Client: Which surface of the target does the binder cover?

Consultant: A patch of helices and adjoining loops on a bacterial BolA/IbaG family iron-sulfur metabolism protein. The structures and binding effects I describe are computed predictions rather than measurements.

Client: The target sequence is: MKLCDQIQKALEAHFKTVLIRDERGDGHFVQVVCVDDIFNGQSLVARSRGINKVVLPWQEKVHAWSVKGFTFDEWERKKDTFEYQQYQHYPKY

The starting antibody Fv is: VH: EVKLQQSGAELVKPGASVKLSCTASGFTDTVYDYHWVKQRPGQGLEWIGRINILFDIIKYDPKFQGKATITVDMYSNIAYLRLTSLTSEDTAVYYCGRINRATGKSLWGAGTTVTVSS VL: DIELTQSPSSVPVTLGESVSISCRSSTSLQFSPTINSLYWFLQRPGQSPQLLIYYASNRASGVSDRFSGSGSGTDFTLRISRVEAGDFGVYYCLQFMKNLMTFGSGTKLEIK

Consultant: I number each chain sequentially. HC and LC mark the binder's heavy and light chains; unprefixed residues are the target's. The template is the best design so far.

Client: HC Asn100 rests on Ala13, and LC Pro33 on Phe72 and Tyr93. Would predicted binding be better or worse after HC Asn100Ser + LC Pro33Asp?

Consultant: Far worse, with no reliable pose. Aspartate may suit those aromatic neighbours poorly, though either substitution could be responsible.

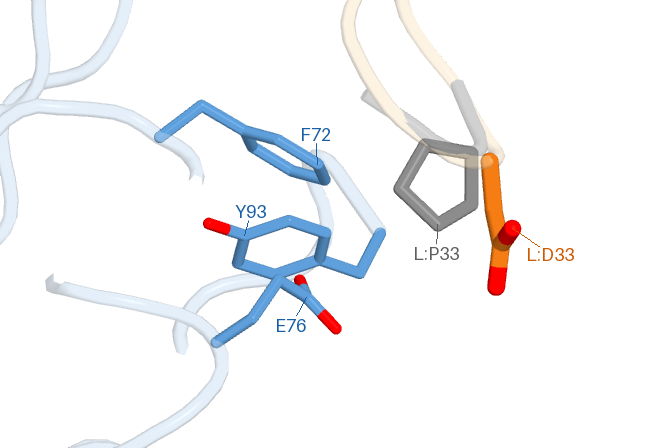
LC Pro33Asp on the template's pose near Phe72 and Tyr93, with the old side chain gray, the new orange and target residues blue. Here and below, any dashes link polar atoms that lie close in one sampled model; the text goes by what most predictions agree on, which may be fewer bonds.

Client: HC Phe55 nestles among Phe15, Ile38, Phe39, Gln42, Arg47 and Gly50. HC Arg101 touches Lys16 and salt-bridges Asp36; LC Ser32 meets Phe72 and Tyr93. Does binding get worse or better with HC Phe55Lys + HC Arg101Tyr + LC Ser32Thr?

Consultant: Much worse, by prediction, and no convincing complex forms. Putting charge into a largely hydrophobic pocket and removing a salt bridge could both hurt.

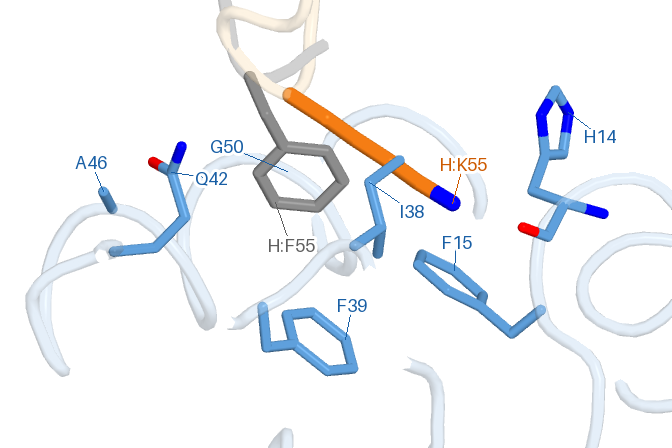
HC Phe55Lys on the template's pose near Phe15, Ile38 and Phe39.

Client: Characterise HC Phe55Tyr + HC Arg101Leu + LC Ser32Gly + LC Lys98Trp. It revisits those positions and adds LC Lys98, which makes a backbone hydrogen bond with Asp37.

Consultant: Severely impaired predicted binding, without a dependable pose. The pocket may not accommodate a hydroxyl, and leucine cannot pair with Asp36, but neither effect is isolated.

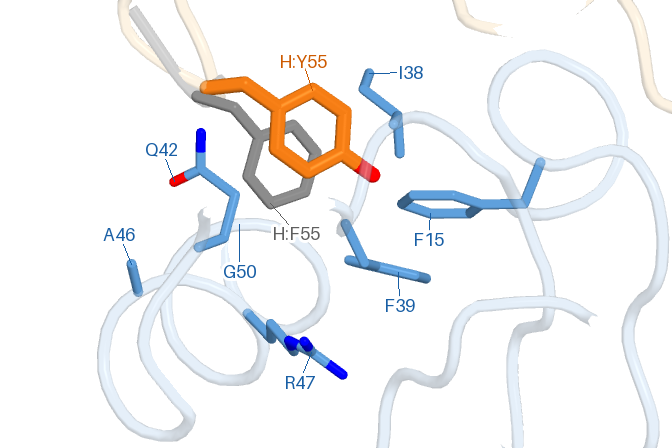
HC Phe55Tyr on the template's pose near Phe15, Phe39 and Gln42.

Client: HC Leu54 lies against His14, Lys53 and Val54, while LC Thr34 hydrogen-bonds to Tyr93's backbone. Better or worse after HC Leu54Tyr + LC Thr34Ile?

Consultant: Far worse in the model, which cannot place the binder confidently. Tyrosine may crowd the site, and isoleucine lacks threonine's hydrogen-bonding hydroxyl.

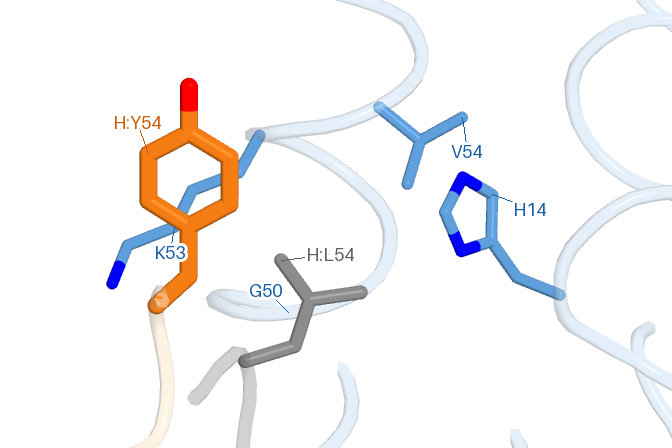
HC Leu54Tyr on the template's pose near His14, Lys53 and Val54.

Client: HC Ile57 touches Ile38; HC Ala102 sits against Glu12, their backbones hydrogen-bonded. Which way does HC Ile57Leu + HC Ala102Arg go?

Consultant: Worse, the prediction says. The binder shifts, HC Leu57 finds no steady partner, and HC Arg102 salt-bridges Glu23. Arginine may be too large for alanine's place, and the new bridge apparently does not compensate.

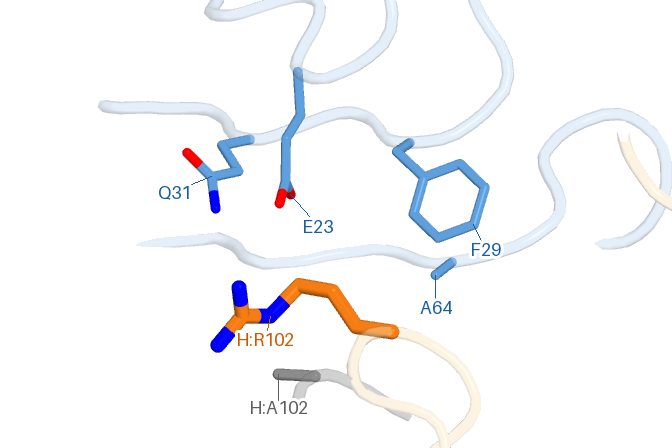
HC Ala102Arg near Glu23 and Phe29, with the old binder overlaid on the new pose.

Client: HC Asn52 contacts Ile38, HC Arg98 has no steady partner, and LC Ser37 grazes Lys16. Characterise HC Asn52Ile + HC Arg98Tyr + LC Ser37Arg.

Consultant: Greatly impaired computed binding, with the pose unresolved. Arginine beside Lys16 could be repelled, while the HC substitutions might disturb loop shape.

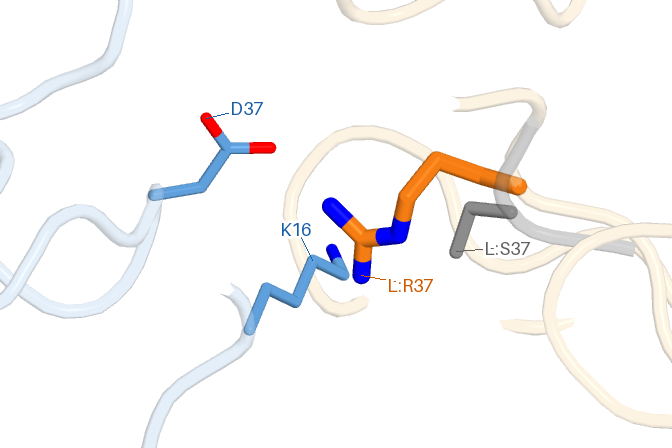
LC Ser37Arg on the template's pose near Lys16 and Asp37.

Client: HC Tyr32 leans on His14, HC Asn100 on Ala13, and HC Lys105 on nothing consistently. Better or worse after HC Tyr32Phe + HC Asn100Ser + HC Lys105Ser?

Consultant: Predicted to be worse. HC Phe32 keeps His14, and LC Asn99 gains a hydrogen bond to Asp37's backbone, but HC Ser100 hardly reaches Ala13. That thinner packing may contribute.

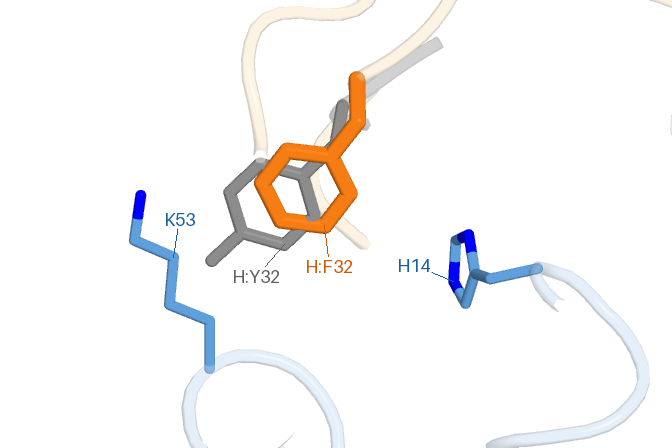
HC Tyr32Phe near His14 and Lys53.

Client: LC Phe31 covers Lys16, Val35, Asp36, Asp37 and Phe72. LC Tyr55 brushes Lys16, and LC Asn99 touches Ile38. How does binding change with LC Phe31Arg + LC Tyr55Leu + LC Asn99Ser?

Consultant: It is expected to get much worse; no credible pose emerges. Despite the nearby aspartates, arginine may be a poor replacement for a ring beside Lys16.

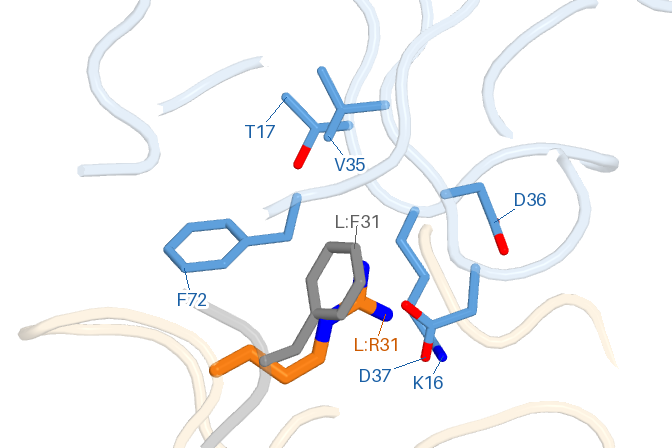
LC Phe31Arg on the template's pose near Lys16, Asp37 and Phe72.

Client: Characterise HC Asn52Gly + HC Phe55Val, replacing an Ile38 contact and the ring in the Phe15 pocket.

Consultant: Heavily impaired predicted binding, with no settled placement. Valine probably underfills the pocket, and glycine may loosen the loop.

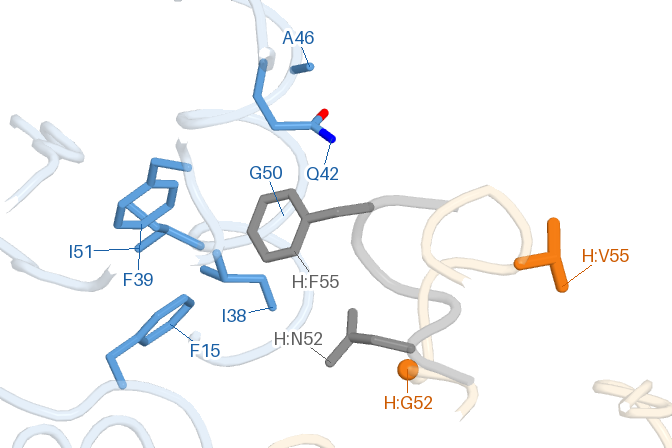
HC Asn52Gly + HC Phe55Val on the template's pose near Phe15, Ile38 and Phe39.

Client: HC Asn100 meets Ala13, HC Arg101 meets Lys16 and Asp36, and LC Ile35 skims Lys16, Thr17 and Lys92. Better or worse after HC Asn100Met + HC Arg101His + LC Ile35Gln?

Consultant: Far better, as modelled, so this becomes the template. HC Met100 keeps Ala13, which HC Thr103 now also touches. HC His101 loses the salt bridge but lies along His14, Phe15 and Lys16, while LC Gln35 only grazes Thr17. LC Tyr55 gains a hydrogen bond to Lys16's backbone. Closer packing around Ala13 may help, though the credit cannot be divided.

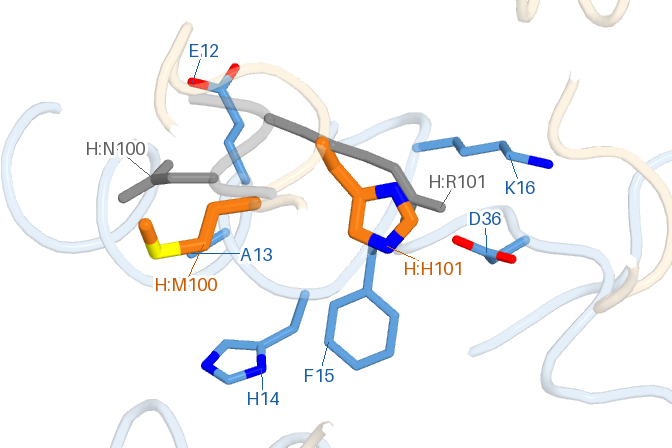
HC Asn100Met + HC Arg101His near Ala13, His14, Phe15 and Lys16.

Client: Take HC Asp29Glu + HC His101Arg + LC Gln35Ile + LC Phe96Asp. The middle two revert those contacts; HC Asp29 has no steady partner, and LC Phe96 makes a backbone hydrogen bond with Lys16. Worse or better?

Consultant: Better, by prediction, and all four carry forward. HC Arg101 regains Asp36, packs from Ala13 to Lys16 and hydrogen-bonds to His14's backbone. LC Ile35 touches Lys16, and HC Glu29 stays uninvolved. LC Asp96 keeps the backbone bond, and its charge may complement Lys16. Since the reversions are included, HC Met100 looks the likelier source of the earlier gain.

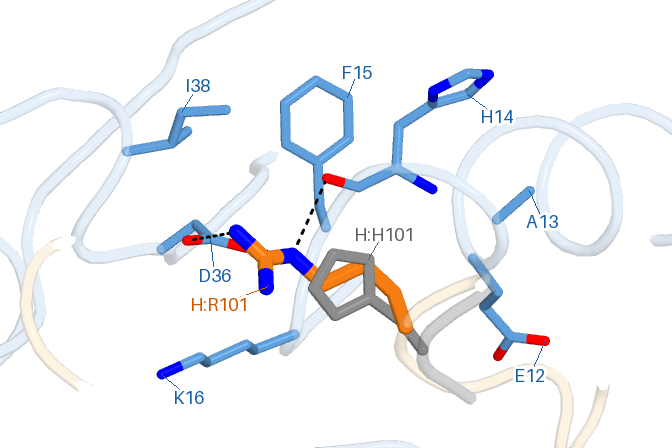
HC His101Arg near His14, Lys16 and Asp36.

Client: Characterise HC Phe55Trp + HC Arg101Trp + LC Asn99Phe, at the pocket, the Asp36 bridge and an Ile38 contact respectively.

Consultant: Strongly impaired predicted binding. HC Trp55 keeps the pocket and LC Phe99 adds Asp37, but HC Trp101 scarcely reaches Lys16. HC Tyr32 and HC Leu54 lose His14. The bulk probably spoils the fit, even though LC Asp96 now salt-bridges Lys16.

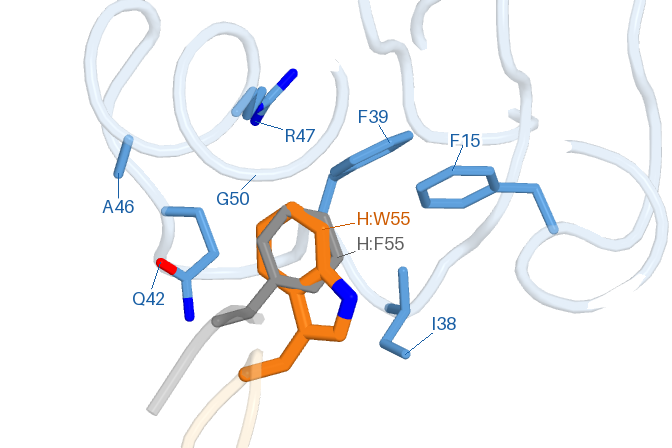
HC Phe55Trp near Phe15, Ile38 and Phe39.

Client: HC Ile57 and LC Asn99 touch Ile38, HC Arg101 bridges to Asp36, and HC Ala102 holds Glu12. Better or worse after HC Ile57Leu + HC Arg101Asp + HC Ala102Tyr + LC Asn99Leu?

Consultant: Far worse, computationally. LC Leu99 keeps Ile38, but HC Leu57 nearly loses it. HC Asp101 retains only Ala13, and HC Tyr102 trades Glu12 for His14, Phe15 and Lys16. Losing both the bridge and the backbone bond probably unseats this loop.

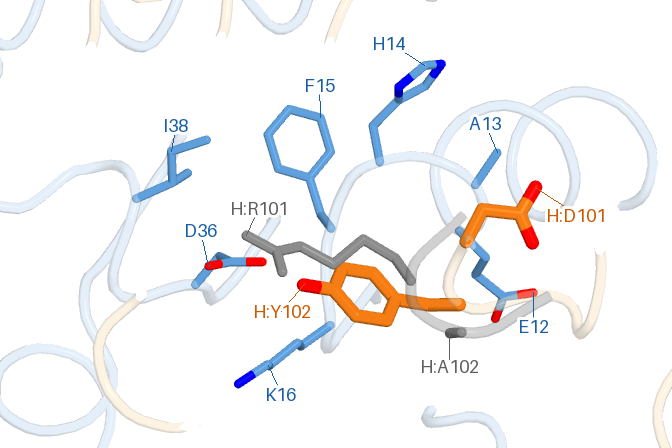
HC Arg101Asp + HC Ala102Tyr near Glu12, Lys16 and Asp36.

Client: HC Arg50 lacks steady contact, HC Ile53 brushes Lys53, HC Leu54 meets His14, Lys53 and Val54, and LC Tyr55 rests on Lys16. Which way does HC Arg50Phe + HC Ile53Leu + HC Leu54Lys + LC Tyr55Trp go?

Consultant: Worse, in a different predicted pose. HC Phe50 meets Leu56 and LC Trp55 meets Trp58; HC Leu53 has no steady partner, and HC Lys54 only skims residues around His63. Repulsion from Lys53 might disfavor the original placement.

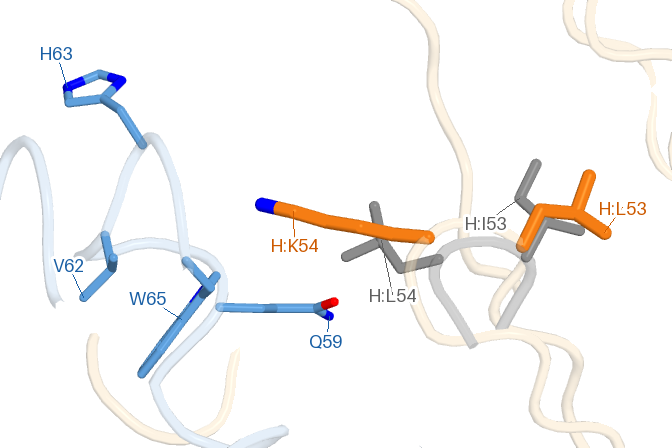
HC Ile53Leu + HC Leu54Lys near Val62, His63 and Trp65, with the old binder overlaid on the new pose.

Client: Characterise LC Phe31His + LC Tyr55Phe. Both old rings touch Lys16, and LC Phe31 also spans Val35 to Asp37 and Phe72.

Consultant: Improved predicted binding, making this the template. LC His31 hydrogen-bonds to Lys16 and still packs against it, Asp37 and Phe72. LC Phe55 keeps Lys16. A polar ring plausibly suits this charged patch, though either substitution could contribute.

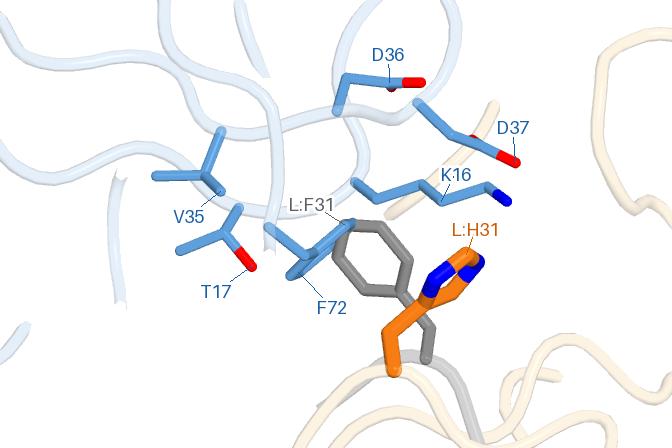
LC Phe31His near Lys16, Asp37 and Phe72.

Client: HC Leu54 adjoins Lys53, HC Phe55 fills the pocket, and HC Arg101 pairs with Asp36. Better or worse after HC Leu54Arg + HC Phe55Ser + HC Arg101Ile?

Consultant: Far worse in prediction, with no trustworthy pose. Stripping away hydrophobic packing and the salt bridge together is the likely reason.

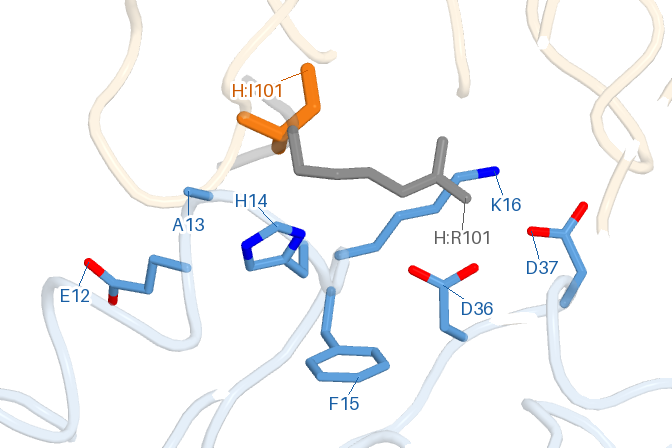
HC Arg101Ile on the template's pose near His14, Lys16 and Asp36.

Client: Which design is best overall?

Consultant: The one carrying HC Asp29Glu + HC Asn100Met + LC Phe31His + LC Tyr55Phe + LC Phe96Asp. It has a confidently modelled interface and is predicted to bind far better than the start.

Its sequence is: VH: EVKLQQSGAELVKPGASVKLSCTASGFTETVYDYHWVKQRPGQGLEWIGRINILFDIIKYDPKFQGKATITVDMYSNIAYLRLTSLTSEDTAVYYCGRIMRATGKSLWGAGTTVTVSS VL: DIELTQSPSSVPVTLGESVSISCRSSTSLQHSPTINSLYWFLQRPGQSPQLLIYFASNRASGVSDRFSGSGSGTDFTLRISRVEAGDFGVYYCLQDMKNLMTFGSGTKLEIK

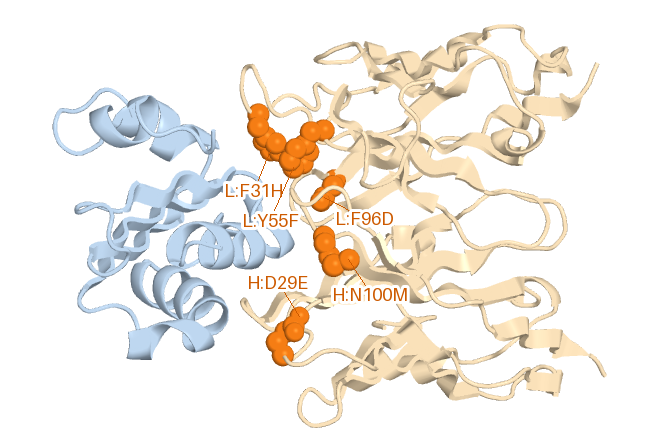
The final complex, with the target pale blue, the binder pale orange and substituted side chains as orange spheres.

Client: What does this target want from a binder?

Consultant: The predictions favor phenylalanine at HC 55 in the Phe15, Ile38 and Phe39 pocket, flanked by HC Leu54 and HC Ile57. Along Glu12 to Lys16, they favor methionine at HC 100, arginine at HC 101 to reach Asp36 (histidine is also tolerated), and a small residue at HC 102. Around Lys16, they favor LC His31's hydrogen-bonding ring, LC Phe55's packing and LC Asp96's backbone bond.

They argue against replacing HC Phe55, adding bulk at HC 102, and putting positive charge at HC 54, LC 31 or LC 37. Every substitution came with others, so these single-position preferences remain inferences.